The target is a purple acid phosphatase N-terminal domain-containing protein from Paenibacillus.

Target sequence: MAKDDYGNYVKSEVYKFTTLSLSEPLIITGVQAYSTGTTFTKFEWSTNHNATSALYFGVDPLNLDQTAITVEDGGTLHLAYADQLTPGTTYYYQVVAKDDYGNYVKSEVYKFTTLTENK

Starting nanobody, numbered sequentially along the chain: QVQLQESGGGLVQPGGSLRLSCAASGDFSDIKFMGWYRQSPGKQRELVATIFKASDGPHVYSVKGRFTISRENAKNAWYLQMNSLKPEDTGVYYCHARRRGRRNSWGQGTQVTVSS

Backbone model:
Amino acid sequence: MAKDDYGNYVKSEVYKFTTLSLSEPLIITGVQAYSTGTTFTKFEWSTNHNATSALYFGVDPLNLDQTAITVEDGGTLHLAYADQLTPGTTYYYQVVAKDDYGNYVKSEVYKFTTLTENK
Amino acid sequence: QVQLQESGGGLVQPGGSLRLSCAASGDFSDIKFMGWYRQSPGKQRELVATIFKASDGPHVYSVKGRFTISRENAKNAWYLQMNSLKPEDTGVYYCHARRRGRRNSWGQGTQVTVSS
Repeated sequence: MAKDDYGNYVKSEVYKFTTLSLSEPLIITGVQAYSTGTTFTKFEWSTNHNATSALYFGVDPLNLDQTAITVEDGGTLHLAYADQLTPGTTYYYQVVAKDDYGNYVKSEVYKFTTLTENK
Repeated sequence: QVQLQESGGGLVQPGGSLRLSCAASGDFSDIKFMGWYRQSPGKQRELVATIFKASDGPHVYSVKGRFTISRENAKNAWYLQMNSLKPEDTGVYYCHARRRGRRNSWGQGTQVTVSS
């Protein structure tokens, strides 16, 4: 049995010794917002193998109606940012990712708060 | 249209420094972010550093702390300062700009070789 197509293991039927192809599970790690200013933030996350992804955000954790601007995607390092945010405001965000094997996953919902304006 | 031209590449010994320059011509009002990528032999092109245009001013990102990106608005140029260079930094370095409408512009590349 080989895992050359999908990188996953499945116990095959003993009698036939049939190879079942499994994709490696898609895992999102290291999701964070950083360098957060009054109206801007960066986002970074990783995936355990090549994936396309997007980051959604909003002020309502049940309705993430805005999409971050993607800078780097398609590999295992993912980078995005958001601009024109409201100062002193808490935003919620979530990453979704998919790979070429049909895996589709969502991260937890995280939050960040923009800085208040200086006086 | 934006056209990009790199300069400053060359041969350098390990531990040395180089400063790459990207001169841009054309309409810059259209640029969302700009940066540097590199491609080492046998590897895929990878991000090195980028500058994000934002309403509160520019923000930077660099994959390695030894590398610093900067911009000179008056000359329509941005730079990659590379310090403490290692043989693993050898490759072709491309400047890059993302314009509105998700249009990418690439320079033709400049070779950096770190070797004793």

All structures and outcomes here are computed rather than measured, with each design judged at its predicted binding interface.

The first step changes the nanobody by Asp30→Ser and Phe33→Leu in CDR1 and Arg100→Lys in CDR3. Of the original residues, only Phe33 has a steady contact, with target Val71. The calculation strongly disfavors the combination, so the starting design remains the current lead. The variant has no reliable placement on the target. Loss of the aromatic ring may contribute, but the three effects cannot be separated.

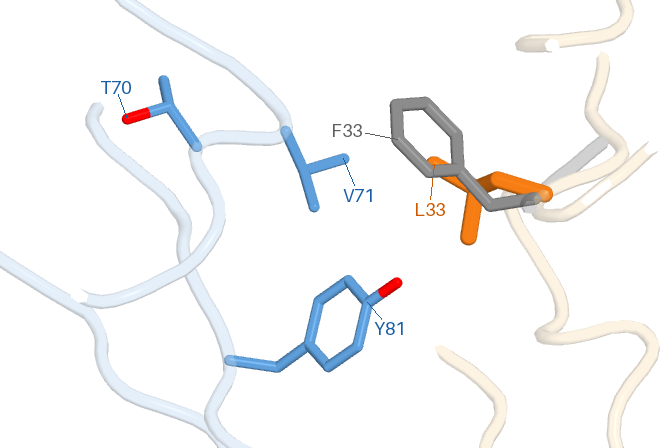
Phe33→Leu is overlaid on the earlier pose, with the old side chain gray, the new one orange, and target Thr70, Val71 and Tyr81 blue. Here and below, any dashes link polar atoms that lie close in one sampled model; a bond that most other predictions lack is treated as absent in the text.

The second step combines Lys32→Leu in CDR1 with Phe52→His and Ser55→Gly in CDR2. Lys32 grazes target Tyr81, Phe52 lies against target Phe40, Lys42, Val71, Leu79 and Tyr81, and Ser55 hydrogen-bonds to target Asp83 through both backbone and side chain. These changes are predicted to be severely damaging. No dependable complex emerges, possibly because histidine brings polarity into a largely hydrophobic patch while glycine removes the hydroxyl that pairs with the aspartate.

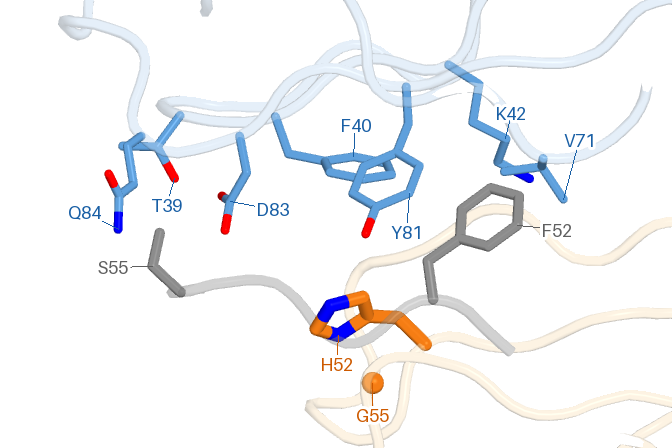
Phe52→His and Ser55→Gly are overlaid on the earlier pose near target Phe40, Lys42, Tyr81 and Asp83.

Next, Phe52→Ala alone removes the binder ring that rests among target Phe40, Leu79, Tyr81 and their neighbors. It is heavily disfavored by the calculation, and the nanobody's position becomes uncertain. A methyl group probably cannot cover the nonpolar surface that the phenyl ring buries.

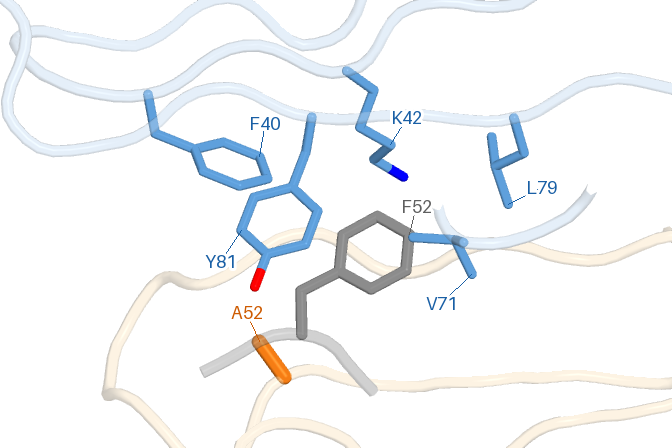
Phe52→Ala is superimposed on the earlier pose among target Phe40, Lys42, Val71, Leu79 and Tyr81.

Phe52→Tyr adds a hydroxyl to the same ring, which faces the target's aromatic and aliphatic side chains and its Lys42. The change is predicted to be highly damaging. With no trustworthy pose, the cause can only be inferred: the hydroxyl may crowd the site or be buried without a hydrogen-bond partner. Together with the alanine result, this suggests that both the size and the nonpolar tip of phenylalanine matter.

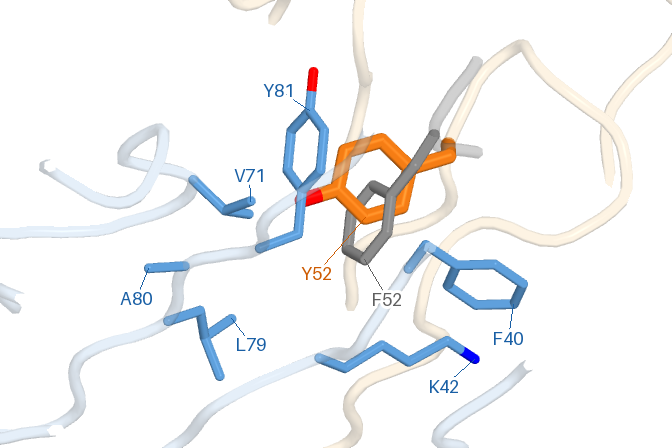
Phe52→Tyr is shown with target Phe40, Lys42, Val71, Leu79, Ala80 and Tyr81.

The fifth step, Ser55→Pro, replaces the CDR2 residue that hydrogen-bonds to target Asp83. The calculation disfavors it by a wide margin and finds no convincing binding mode. Proline has neither a hydroxyl nor a backbone NH to offer a carboxylate, and its ring may also distort the loop.

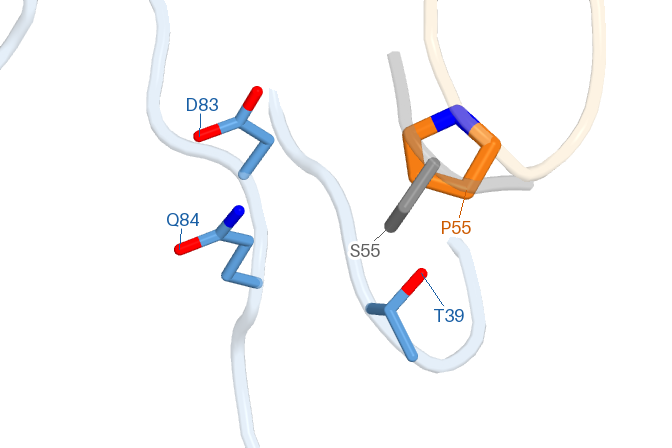
Ser55→Pro appears beside target Thr39, Asp83 and Gln84.

Phe52→Gly, Ser55→Lys and Arg98→Asn then enter together. In the current lead, Phe52 covers the target's hydrophobic patch, Ser55 engages target Asp83, and Arg98 in CDR3 just reaches target Thr70. Severe damage is predicted, with no well-defined complex. Although lysine could in principle pair with the aspartate, any such attraction seems insufficient in a design lacking both the ring and the serine.

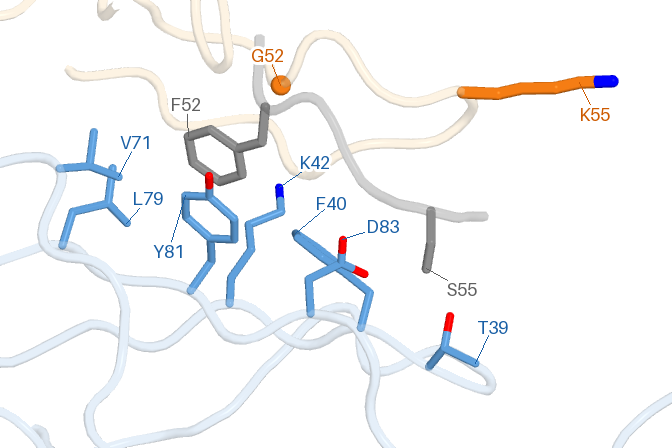
Phe52→Gly and Ser55→Lys are laid over the earlier pose near target Phe40, Leu79, Tyr81 and Asp83.

The seventh step makes the single change Ser55→Ile, opposite target Asp83. This variant is strongly disfavored, and its contacts cannot be assigned with confidence. Isoleucine keeps the backbone NH that proline lacks, so that group alone appears not to be enough. Both results fit a need for a small side chain that can donate a hydrogen bond to the carboxylate.

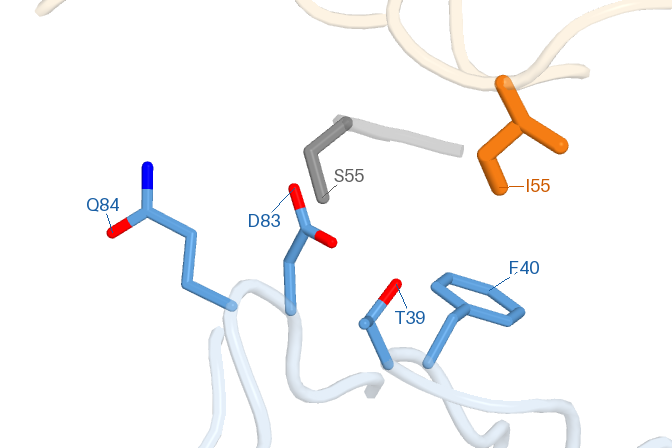
Ser55→Ile is overlaid on the earlier pose beside target Thr39, Phe40, Asp83 and Gln84.

The eighth step joins Phe33→Leu, Phe52→Tyr and Asp56→Thr. Both phenylalanines touch target Val71, with Phe52 spanning the wider patch, while Asp56 in CDR2 only brushes target Thr39 and Phe40. The set is predicted to be very damaging and yields no settled pose. Tyrosine at binder position 52 has a comparable outcome alone, so the result reveals little about the other two changes.

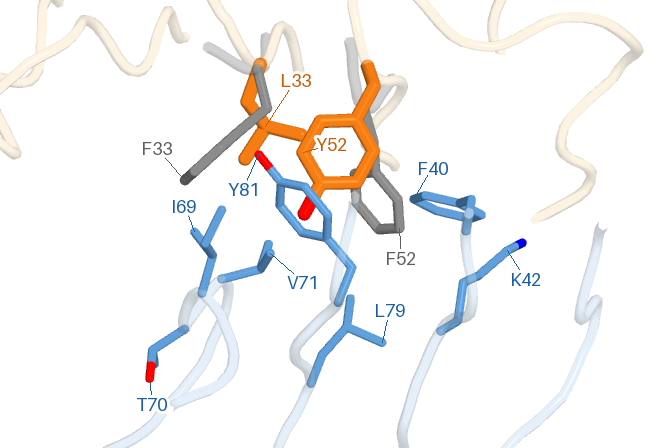
Phe52→Tyr and Phe33→Leu are superimposed on the earlier pose near target Phe40, Ile69, Val71, Leu79 and Tyr81.

Lys32→Asp, Phe52→Arg and Ala54→Asp follow. Lys32 sits at the edge of target Tyr81, and Phe52 and Ala54 in CDR2 both lean on target Phe40. The calculation heavily disfavors the variant and cannot place it reliably. Charged groups are costly to strip of water, which plausibly makes arginine and aspartate poor replacements against this mostly nonpolar surface.

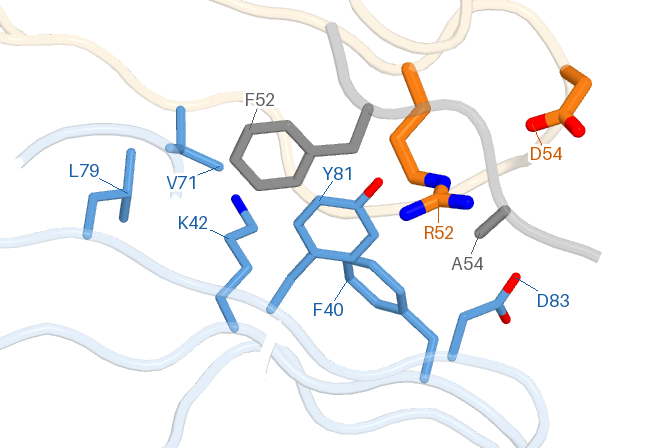
Phe52→Arg and Ala54→Asp are overlaid on the earlier pose near target Phe40, Lys42, Tyr81 and Asp83.

The tenth step introduces Lys53→Leu and Pro58→Asp in CDR2 and Arg98→Lys in CDR3. Lys53 and Arg98 make only glancing contact with target Tyr81 and Thr70, respectively, and Pro58 has no steady partner. The combination is strongly favored by the calculation and becomes the current lead, carrying all three changes forward.

Leu53 now forms a backbone hydrogen bond to target Tyr81 and Lys98 rests against target Thr70, while Asp58 makes no lasting contact. The unchanged binder Lys32 gains packing against target Ile69 and Tyr81, plus its own backbone hydrogen bond to that tyrosine. In the nanobody framework, Tyr37 and Leu47 let go of target Glu72, and Tyr61 leaves target Tyr34. The loops appear to settle more closely around target Tyr81, although no single change can be credited.

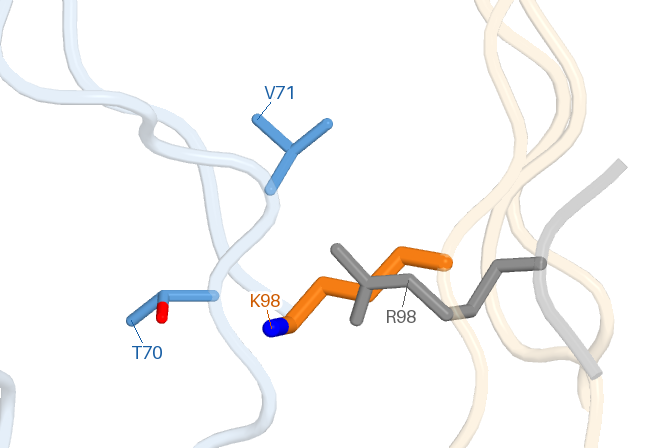
Arg98→Lys is shown with target Thr70 and Val71.

On this background come Asp30→Ser in CDR1 and Arg102→Ile and Arg103→Pro in CDR3. None of the replaced residues consistently touches the target. The changes are predicted to be severely damaging, leaving no credible pose. Direct contacts do not explain this; an altered loop shape or the loss of positive charge might be responsible.

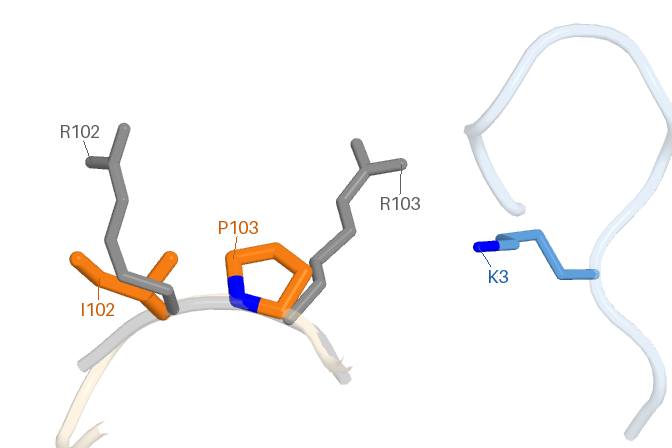
Arg103→Pro and Arg102→Ile are laid over the earlier pose with target Lys3.

The twelfth step combines Lys32→Thr, Thr50→Tyr and Phe52→Tyr. Lys32 now engages target Ile69 and Tyr81, Thr50 in CDR2 skims target Val71 and Leu79, and Phe52 meets target Phe40, Lys42, Leu79 and Tyr81. The calculation strongly disfavors the result, whose binding mode is unresolved. Tyrosine at binder position 52 is again a likely contributor, perhaps compounded by extra bulk at 50 and a shorter side chain at 32.

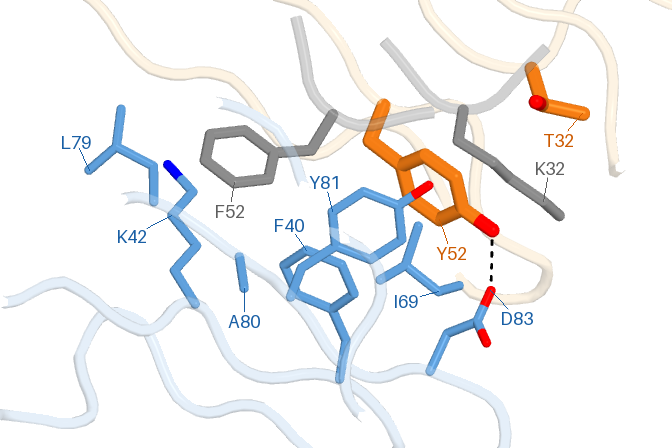
Phe52→Tyr and Lys32→Thr appear with target Phe40, Lys42, Ile69, Leu79 and Tyr81.

Phe33→Val alters a CDR1 residue that, in the current lead, spans target Ile69, Thr70, Val71 and Tyr81. It is disfavored, though less severely than the changes at position 52, and is dropped. Val33 retains only target Val71, and neighboring binder Lys32 loses its packing against target Ile69 and Tyr81. Binder Phe52 gains contact with target Val71 and binder Lys98 hydrogen-bonds to target Thr70, but these gains apparently do not offset valine's shorter reach.

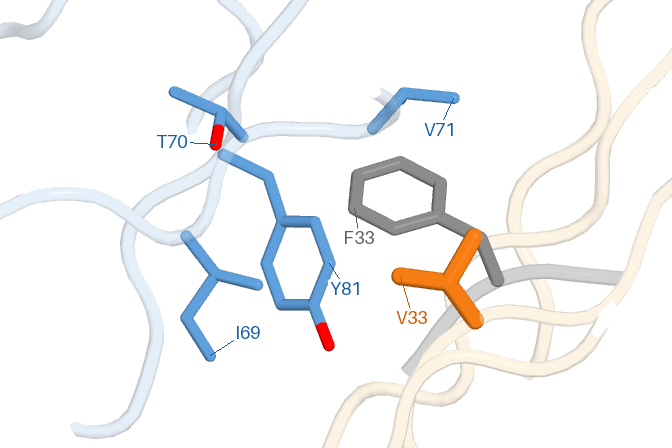
Phe33→Val is shown against target Ile69, Thr70, Val71 and Tyr81.

The fourteenth step, Gly101→Asn, adds a side chain at a CDR3 position with no steady target contact. It is predicted to be advantageous, and the variant becomes the current lead. Asn101 has no steady contact either. Elsewhere, binder Tyr37 gains packing and a hydrogen bond with target Asp73, binder Tyr61 returns to target Tyr34, and binder Lys98 no longer rests on target Thr70. The benefit is presumably indirect, perhaps because replacing a flexible glycine restricts CDR3 and adjusts how the framework meets the target.

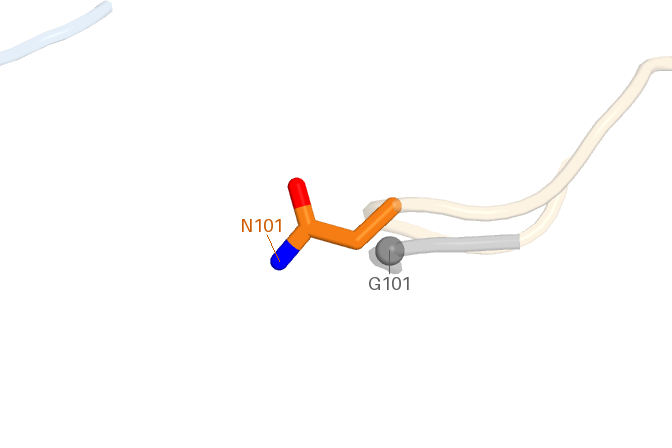
Gly101→Asn is shown with no target residue near enough to be drawn.

Phe33→Leu is then made by itself, replacing the ring that contacts target Ile69, Thr70, Val71 and Tyr81. The calculation disfavors it, and the current lead stands. Leu33 keeps these partners except Thr70. Binder Tyr37 gives up target Asp73, including the hydrogen bond, to lie against target Glu72. Binder Leu47 moves from target Leu79 to Val71, which binder Phe52 now also touches. As with valine, an aliphatic side chain seems unable to reproduce the fit of the broad, flat ring.

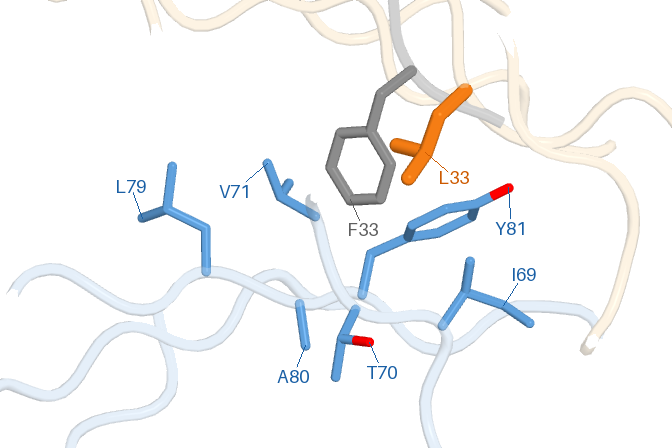
Phe33→Leu appears with target Ile69, Thr70, Val71, Leu79 and Tyr81.

The sixteenth step makes Phe52→Pro, Leu53→Ile and Asn104→Gln. Phe52 lies against target Lys42, Leu79, Ala80 and Tyr81, Leu53 makes its backbone hydrogen bond to that tyrosine, and Asn104 in CDR3 hydrogen-bonds to the backbone of target Glu72. This combination is predicted to be highly damaging and gives no reliable complex. Losing Phe52 is the likeliest cause given the earlier single changes, although the other two may contribute.

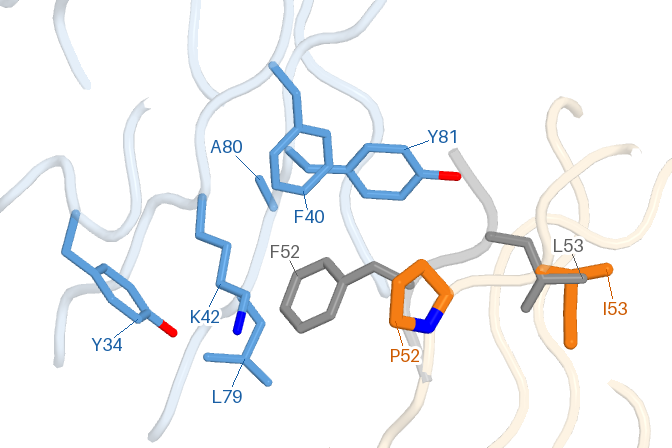
Phe52→Pro and Leu53→Ile are overlaid on the earlier pose near target Phe40, Lys42, Leu79, Ala80 and Tyr81.

The best design overall comes from the fourteenth step and carries Lys53→Leu, Pro58→Asp, Arg98→Lys and Gly101→Asn. It is strongly favored over the starting nanobody, and its interface is predicted with confidence.

Final sequence: QVQLQESGGGLVQPGGSLRLSCAASGDFSDIKFMGWYRQSPGKQRELVATIFLASDGDHVYSVKGRFTISRENAKNAWYLQMNSLKPEDTGVYYCHAKRRNRRNSWGQGTQVTVSS

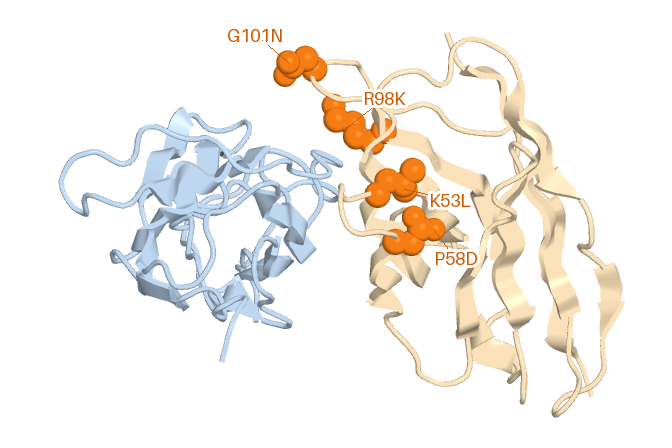
The whole final complex shows the target in pale blue, the binder in pale orange, and side chains that differ from the start as orange spheres.

Against this target, the predictions most clearly favor keeping Phe52, Ser55 and Phe33 in the binder. Position 52 is best served by a nonpolar aromatic ring against target Lys42, Leu79, Ala80 and Tyr81, position 55 by a small hydrogen-bond donor beside target Asp83, and position 33 by a broad ring across target Ile69 to Val71 and Tyr81. The favored design also holds target Tyr81 through backbone hydrogen bonds from binder Lys32 and Leu53.

Other contacts surround this core, though their individual value is untested. In CDR3, Lys98 forms a salt bridge with target Glu72, Asn104 bonds to that residue's backbone, and Arg100 lies against target Ile69. Binder Ala54 and His59 cover target Phe40. From the framework, Tyr37, Gln44, Val60 and Tyr61 hydrogen-bond to target Asp73, Asn50, Lys42 and Glu44, respectively.

The predictions argue against shrinking binder Phe52 or adding a hydroxyl to it, placing proline or isoleucine at 55, and using smaller aliphatic residues at 33. They favor Leu53, Asp58 and Lys98 as a set, with Asn101 added, all at positions that began with little or no target contact. Such positions still call for care, since the combined change at 30, 102 and 103 is strongly disfavored.